# Shaping a minibinder against a Macrococcus DUF3168 protein

The target is a DUF3168 domain-containing protein from Macrococcus, possibly one domain of a longer chain. The site spans two helical stretches and their adjoining loops.

Target sequence: MKSPRQQLYDEVFSSISMLGYQVYDLLPMSEVPYPFIVLKHSLTDYRSTQKLNRDMIVTLNVDTWHLAEDRGLHDKTMFQIEQLLIDFQLSDTYGLKVKRINVTEVTDRTTNDELLHGSIEVTYQIN

The binder is a helical minibinder of 78 residues.

Starting sequence: MILSPEEIRRVAVEAYEYLKERGFSEEEAEEIVSRGIQLLRLMRLFGDDDPEEIKRNFERHLPKEYLEELEEWIRRNQ

Predicted structure:
């Protein structure tokens, strides 16, 4: 049986994939075509409850990688994912509330290619 | 097709019950409904721009037999 955290991760993963993007759960160990996306769980925290873990706080990271020459596509990708995450709802009975979204972009020159690395950190409360 | 979050939930319950009547397991019915909800949500957010691209991508991520049952349910409930 999936935890609420696992359900959230799986539904975000599949939703981004359905937009047509190549999504991975880890930074690929071998070269893959750009663009690609990495979806990671980064933090789970519980609000203090006396008897139940009712307020699970989950942070996900969506990292996008584009060639620097594809800035327009990169911006489109980032905006679509931002819109998806802001209004996200789970398909089951769990409640989901966005607590925070942070978006950053860094030009990455640690490889032979100049890359745009977008990062979206979203924090949800799951009830 | 653009549905409110409340309409999406109602459709999800109806689709789930239909799939159980068709003999799908609870796990199968939940997966099919989950994918259908994701499609409806994506169409609500992005369908004005390229609804056919969204549909094509959705169909690539759903087993064919699940897609056929979802399409049949939609046809009967229009």
């Amino acid at each position: 049986m999936k935890s609420p955290r696992q359900q959230l991760y799986d539904e975000v993963f599949s939703s981004i994939s359905m937009l047509g993007y190549q999504v991975y759960d880890l930074l690929p160990m071998s070269e893959v075509p750009y663009p690609f996306i990495v979806l990671k769980h980064s933090l789970t925290d519980y609000r203090s409850t006396q008897k139940l873990n009712r307020d699970m706080i989950v942070t996900l990271n969506v990292d996008t990688w584009h060639l620097a020459e594809d800035r327009g596509l990169h911006d489109k990708t980032m905006f679509q994912i931002e819109q998806l995450l802001i209004d996200f709802q789970l398909s089951d009975t769990y409640g989901l509330k966005v607590k925070r979204i942070n978006v950053t972009e860094v030009t990455d020159r640690t490889t032979n290619d100049e890359l745009l690395h977008g990062s979206i950190e979203v924090t949800y409360q799951i009830n | 097709m653009i549905l409110s979050p409340e309409e999406i939930r109602r459709v999800a319950v109806e689709a789930y019950e239909y799939l159980k009547e068709r003999g799908f397991s609870e796990e199968e019915a939940e997966e099919i409904v989950s994918r259908g909800i994701q499609l409806l949500r994506l169409m609500r957010l992005f369908g004005d721009d390229d609804p056919e691209e969204i549909k094509r991508n959705f169909e690539r991520h759903l087993p064919k037999e699940y897609l056929e049952e979802l399409e049949e349910w939609i046809r009967r409930n229009q």

All structures and binding outcomes here are computed predictions, not laboratory measurements. Each design edits the template, meaning the best binder so far, and is compared with it.

## Helix 2 and its neighbours

The first design carries Gln38→Val/Arg41→Gly in the binder's helix 2. Neither original residue has assignable contacts, because the starting binder has no reliable placement on the target. The result is predicted to bind more weakly, and the edits are dropped. Its placement is also uncertain, so contacts cannot explain the difference.

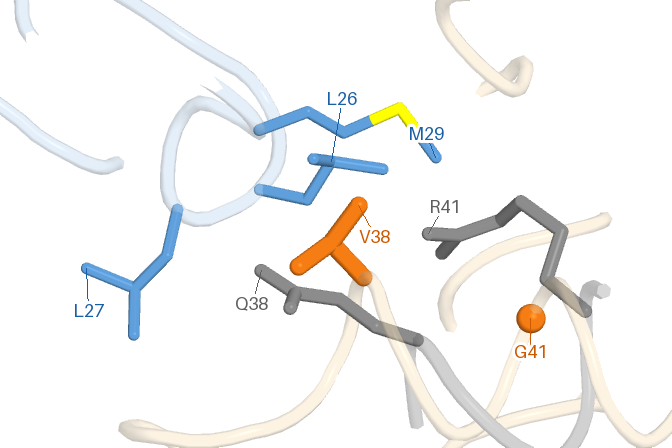
Gln38→Val/Arg41→Gly near target Leu26, Leu27 and Met29, with the old binder laid onto the new pose, old side chains gray, new ones orange and target residues blue. In every panel, a dashed line is a polar contact in that particular model; the description keeps to bonds found in a majority of the models.

Arg41→Asn/Ile54→Leu/His61→Ser alters helices 2 and 3 of the same unplaced binder. Predicted affinity rises sharply, and this becomes the template. Leu54 rests against target Leu19, while Asn41 and Ser61 graze target Gln89 and Met18, respectively. The leucine pair may provide a hydrophobic foothold, but no single edit can be credited.

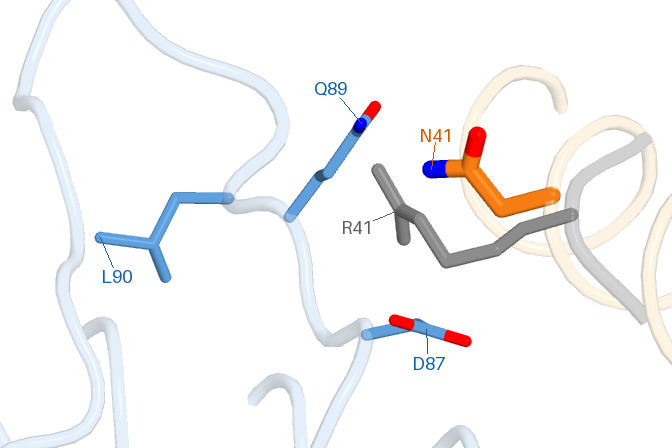
Arg41→Asn with target Asp87, Gln89 and Leu90.

In Ile37→Val/Leu42→Arg, the original isoleucine lies against target Ser91 and the leucine against target Ser15, Met18 and Leu19. The modelled interaction gets much weaker, so the template stays. No reliable placement remains, plausibly because arginine brings a charge into a largely nonpolar contact.

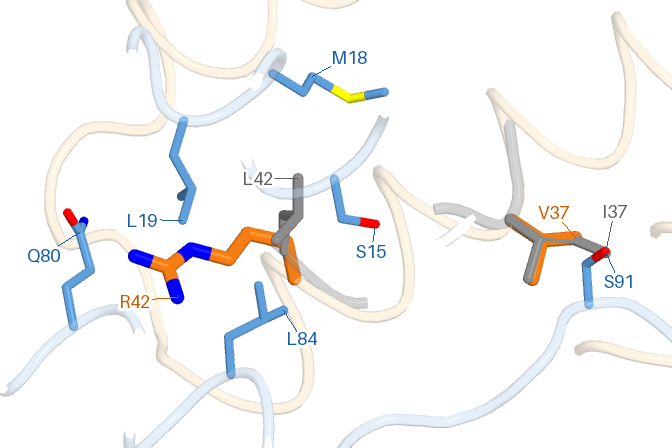
Ile37→Val/Leu42→Arg laid onto the earlier pose, with target Ser15, Met18, Leu19 and Ser91.

Arg35→Lys/Gln38→Ile replaces two residues that both meet target Ser14 and Met18, the glutamine hydrogen-bonding to the serine. This design is predicted to bind more tightly and is carried forward. Ile38 covers target Glu11, Ser15 and Met18, while Lys35 only brushes Met18. Broader packing may outweigh the lost hydrogen bonds, which include those from binder Ser34 to target Glu11 and Ser91.

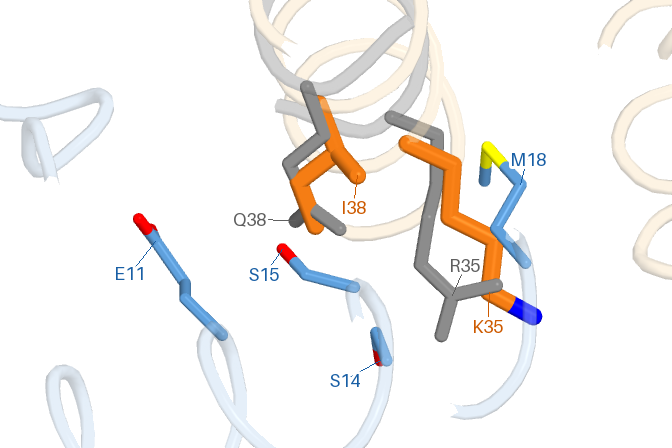
Arg35→Lys/Gln38→Ile with target Glu11, Ser14, Ser15 and Met18.

## Around target Asp87, Gln89 and Ser91

Pro5→Glu changes a helix 1 residue that just reaches target Gln89. Predicted affinity is essentially unchanged, and proline stays. Glutamate makes the same faint contact, apparently finding no useful partner.

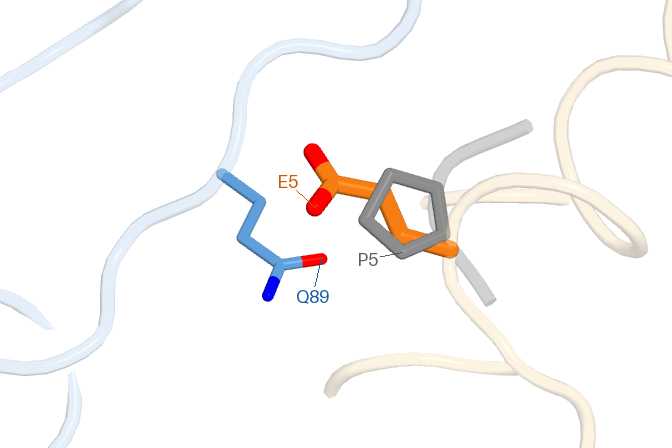
Pro5→Glu beside target Gln89.

Next comes Ser34→Tyr/Leu42→Met/Arg44→Phe. Ser34 skims target Glu11 and Ser91, Leu42 sits on target Ser15, Met18 and Leu19, and Arg44 grazes target Asp87 and Gln89. The combination is predicted to weaken binding greatly and is discarded. The binder has no dependable pose; new aromatic bulk may disturb the fit, but the cause is unresolved.

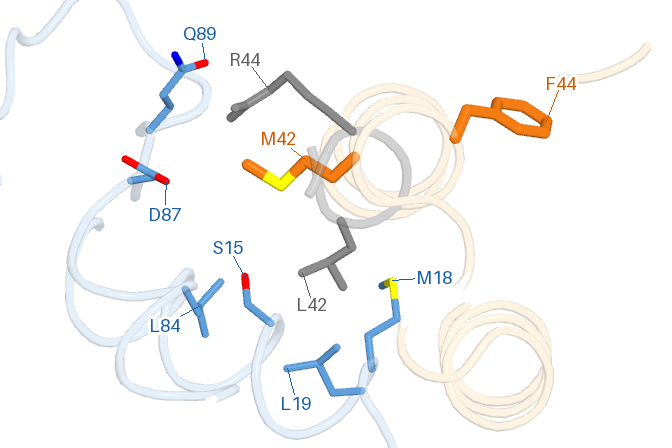
Leu42→Met/Arg44→Phe laid onto the earlier pose, with target Met18, Leu19, Asp87 and Gln89.

With Ile8→Leu/Leu45→Phe, the outgoing isoleucine lightly touches target Gln89, and the outgoing leucine nestles against target Leu84 and Asp87. Predicted affinity falls steeply, and neither edit is kept. The binder shifts, leaving Leu8 without a consistent partner and Phe45 scarcely reaching Asp87. The ring may be too large for the space leucine fills.

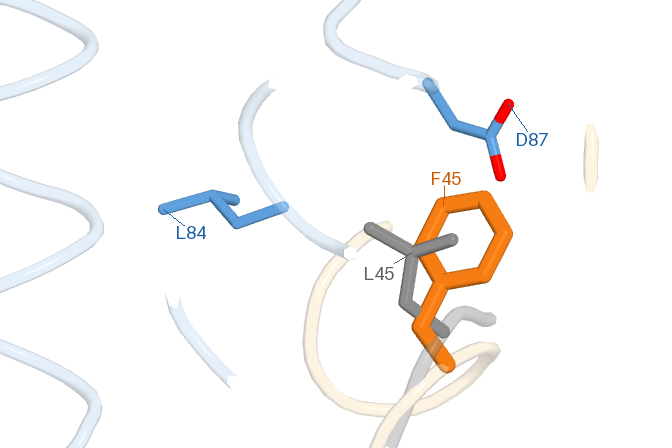
Leu45→Phe with target Leu84 and Asp87.

Ser34→Asp/Ser61→Val replaces two marginal contacts, the first with target Glu11 and Ser91, the second with target Met18. The modelled interaction gets weaker, so both serines stay. Val61 packs against Met18 and Asp34 hydrogen-bonds to Ser91, but the aspartate also lies close to Glu11. Repulsion between the two acids probably outweighs the gains.

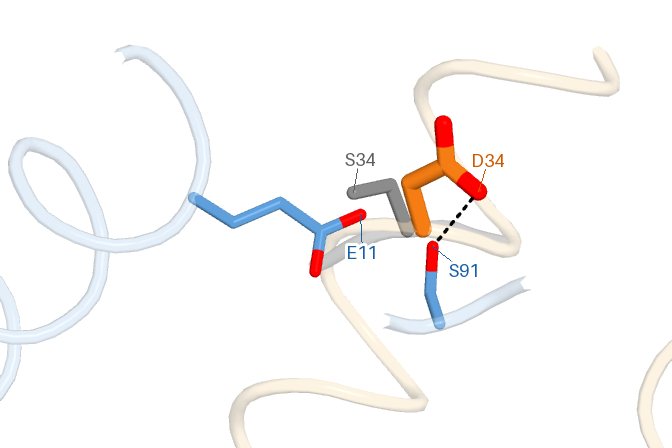
Ser34→Asp with target Glu11 and Ser91.

Ile37→Val now appears alone, trimming the side chain that lies against target Ser91. The edit is predicted to strengthen binding and joins the template. Valine keeps the same partner, so the contacts do not explain the gain. The result does point to Leu42→Arg as the likelier problem in the earlier pair, although the template has since changed.

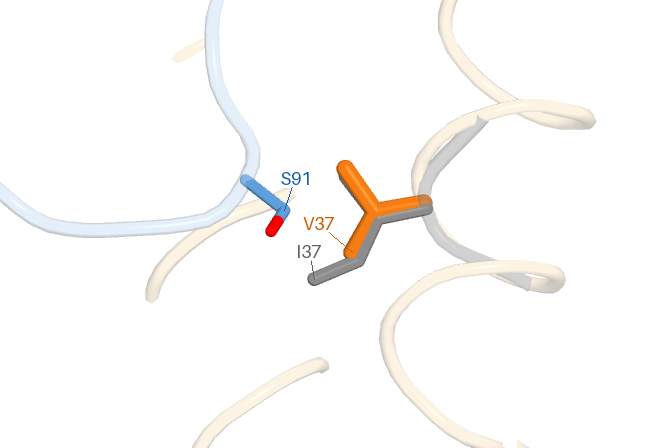
Ile37→Val beside target Ser91.

## From target Met18 across to Asp87

Phe58→Val removes a helix 3 ring that rests on target Met18. This design is predicted to bind much more weakly and is set aside. Val58 still meets Met18, and binder Lys35 now packs there too, but binder Leu39 loses that contact. A short, branched valine may support the surrounding cluster poorly.

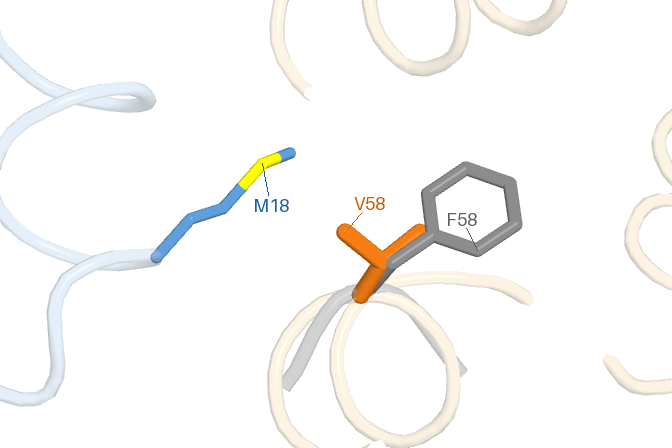
Phe58→Val beside target Met18.

In Pro5→Lys/Glu27→Asp, the proline by now packs against target Gln89, while the glutamate has no lasting target contact. Predicted affinity rises, and both edits are kept. Lys5 forms a salt bridge with target Asp87 and adds a backbone hydrogen bond to its packing against Gln89; Asp27 stays off the interface. Binder Arg44 also pairs with Asp87, and binder Arg9 hydrogen-bonds to the backbone of target Asp92. Charge complementarity is a likely reason, though the lysine is not tested alone.

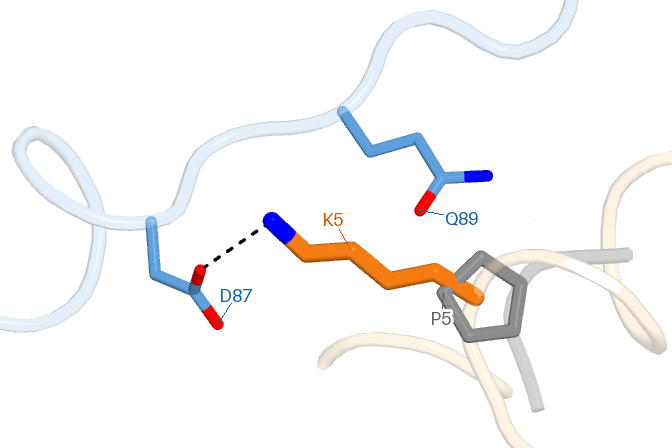
Pro5→Lys with target Asp87 and Gln89.

Arg44→Met/Phe46→Leu replaces that bridging arginine and a ring spanning target Leu19, Gln80, Gln83 and Leu84. The modelled interaction gets far weaker, and the template stands. Met44 has no stable partner, and Leu46 only skims Leu19 and Gln80. Binder Leu45 gains packing against Gln83, but binder Lys5 and Arg9 lose their polar links. Removing both charge and bulk seems to loosen the interface well beyond the edits.

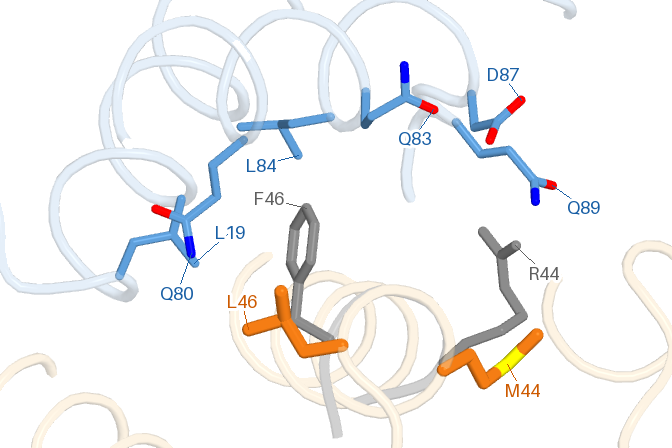
Arg44→Met/Phe46→Leu with target Leu19, Gln80, Gln83, Leu84 and Asp87.

Lys5→Glu/Tyr66→Arg reverses the charge facing target Asp87 and Gln89 and changes a helix 4 tyrosine with no regular target contact. Predicted affinity falls sharply, so both edits are dropped. The binder can no longer be placed reliably. Glutamate cannot pair with Asp87 and may repel it, but it was tolerated in place of proline, so Arg66 may share the blame.

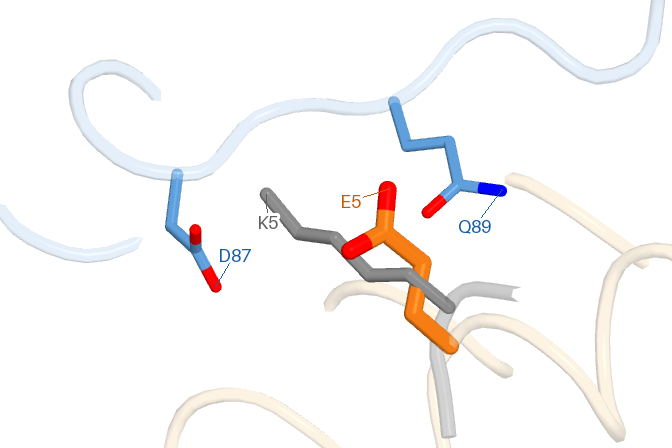
Lys5→Glu laid onto the earlier pose, with target Asp87 and Gln89.

## The patch at target Met18 and Leu19

Leu39→Phe/Phe58→Leu swaps two side chains that both lean on target Met18. Predicted binding is about the same, and the template is retained. Both replacements still meet Met18, suggesting that the cluster tolerates a rearrangement that preserves its hydrophobic bulk.

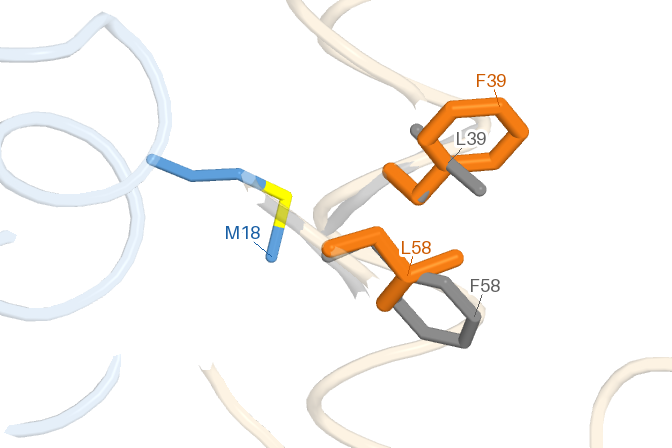
Leu39→Phe/Phe58→Leu around target Met18.

Leu39→Phe/Leu54→Tyr enlarges the leucines lying against target Met18 and Leu19, respectively. The design is predicted to bind more tightly and becomes the template. Both contacts persist, and Tyr54 adds a hydrogen bond to target Gln80. Elsewhere, binder Lys5 gains packing against target Asp87, while binder Leu42 loses it against target Ser15. Tyrosine's ring and hydroxyl plausibly suit this border between nonpolar and polar surface, though Phe39 may also contribute.

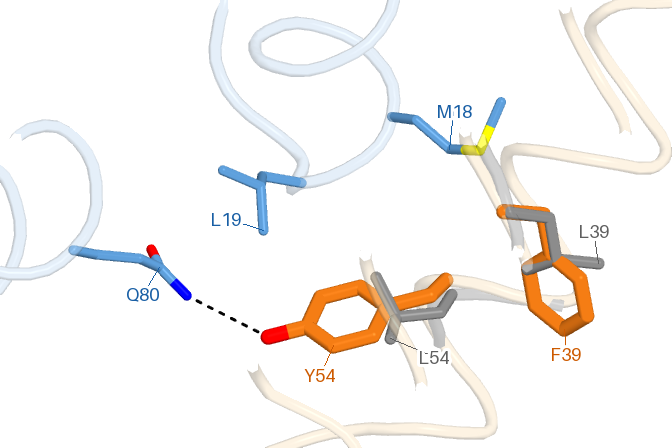
Leu39→Phe/Leu54→Tyr with target Met18, Leu19 and Gln80.

## Along the face of helix 2

Ser34→His/Phe46→Thr edits the serine grazing target Glu11 and Ser91 and the ring covering target Leu19, Gln80, Gln83 and Leu84. The pair is predicted to weaken binding severely and is not kept. The pose becomes uncertain. Threonine is probably too small to replace the ring, though histidine may also fit poorly.

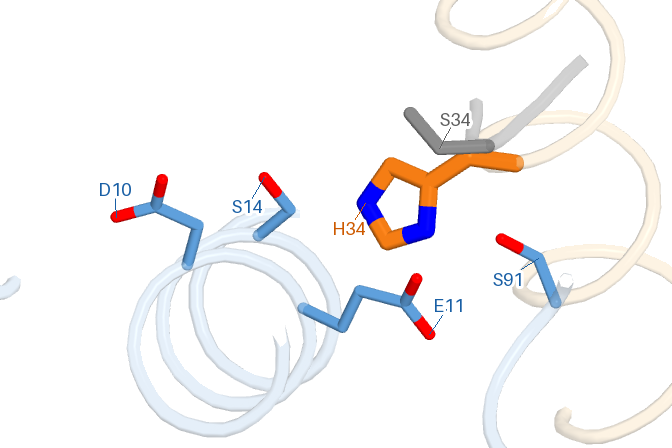
Ser34→His with target Asp10, Glu11, Ser14 and Ser91.

In Ile38→Arg/Leu42→Arg, the isoleucine lies across target Glu11, Ser14, Ser15 and Met18, and the leucine across target Met18 and Leu19. The modelled interaction gets much weaker, leaving the template in place. As in the earlier Arg42 design, no trustworthy pose emerges, consistent with the cost of burying charge against nonpolar side chains.

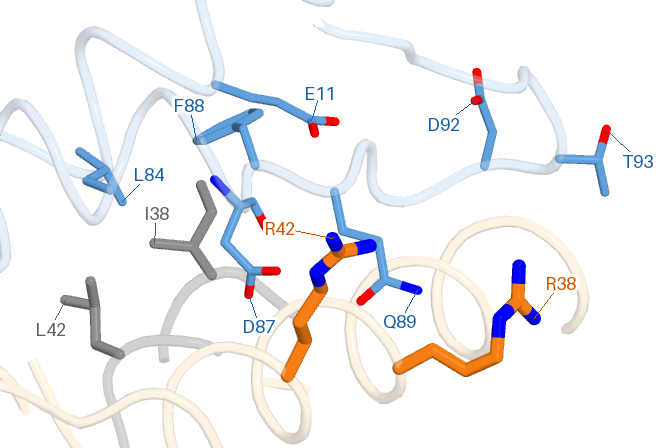
Ile38→Arg/Leu42→Arg laid onto the earlier pose, with target Glu11, Leu84, Asp87 and Phe88.

Lys5→His/Leu45→Pro replaces the lysine bonded to target Asp87 and Gln89 and the leucine resting on target Leu84 and Asp87. Predicted affinity falls a long way, and the edits are discarded. Placement is again unreliable. Proline may distort helix 2, and a mostly neutral histidine is unlikely to maintain the salt bridge.

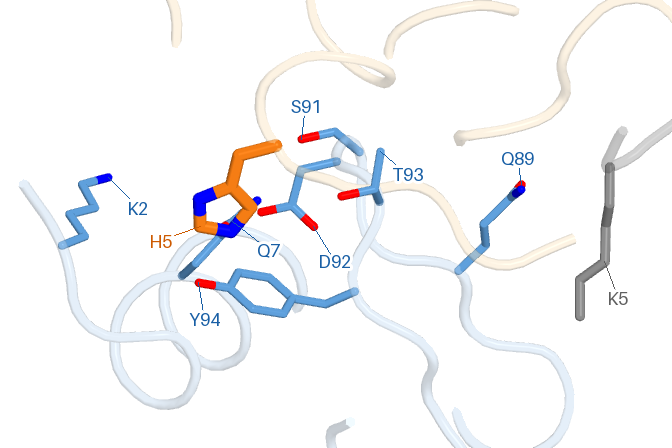
Lys5→His with target Gln89, Ser91, Asp92, Thr93 and Tyr94.

## The whole interface

The best design overall is the template formed by Leu39→Phe/Leu54→Tyr. Relative to the start, it carries Pro5→Lys/Glu27→Asp/Arg35→Lys/Ile37→Val/Gln38→Ile/Leu39→Phe/Arg41→Asn/Ile54→Tyr/His61→Ser. It is predicted to bind far more tightly, through a confidently modelled interface.

Final sequence: MILSKEEIRRVAVEAYEYLKERGFSEDEAEEIVSKGVIFLNLMRLFGDDDPEEYKRNFERSLPKEYLEELEEWIRRNQ

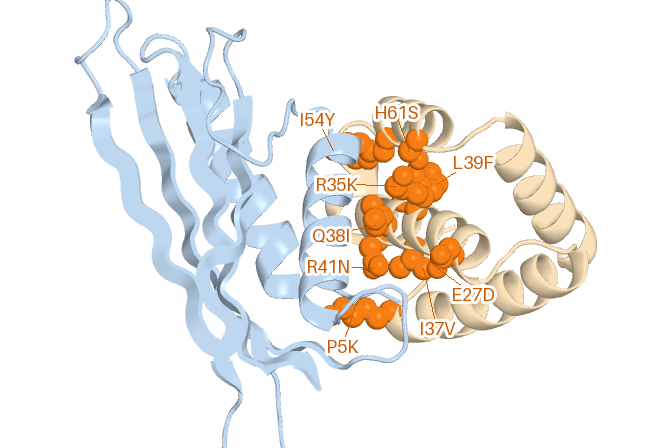
The final complex, with the target pale blue, the binder pale orange and side chains that differ from the start as orange spheres.

The predictions favor a hydrophobic face on helix 2: Ile38, Phe39 and Leu42 around target Met18, Leu45 against target Leu84, and the Phe46 ring linking the target's two helical stretches. Beside target Ser91, they prefer valine to isoleucine at binder position 37. On helix 3, they favor a large nonpolar residue at 58 and a tyrosine at 54 that reaches target Leu19 and Gln80. Binder Asn57, never edited, hydrogen-bonds to the backbone of target Met18.

At the polar edge, the favored design places positive Lys5 and Arg44 by target Asp87, with binder Arg9 reaching the backbone of target Asp92. Although most edits come in combinations, the predictions argue against arginine at binder positions 38 and 42, acidic or bulky residues at 34, phenylalanine or proline at 45, smaller residues at 46, valine at 58, and removing the positive charge at 5 or 44.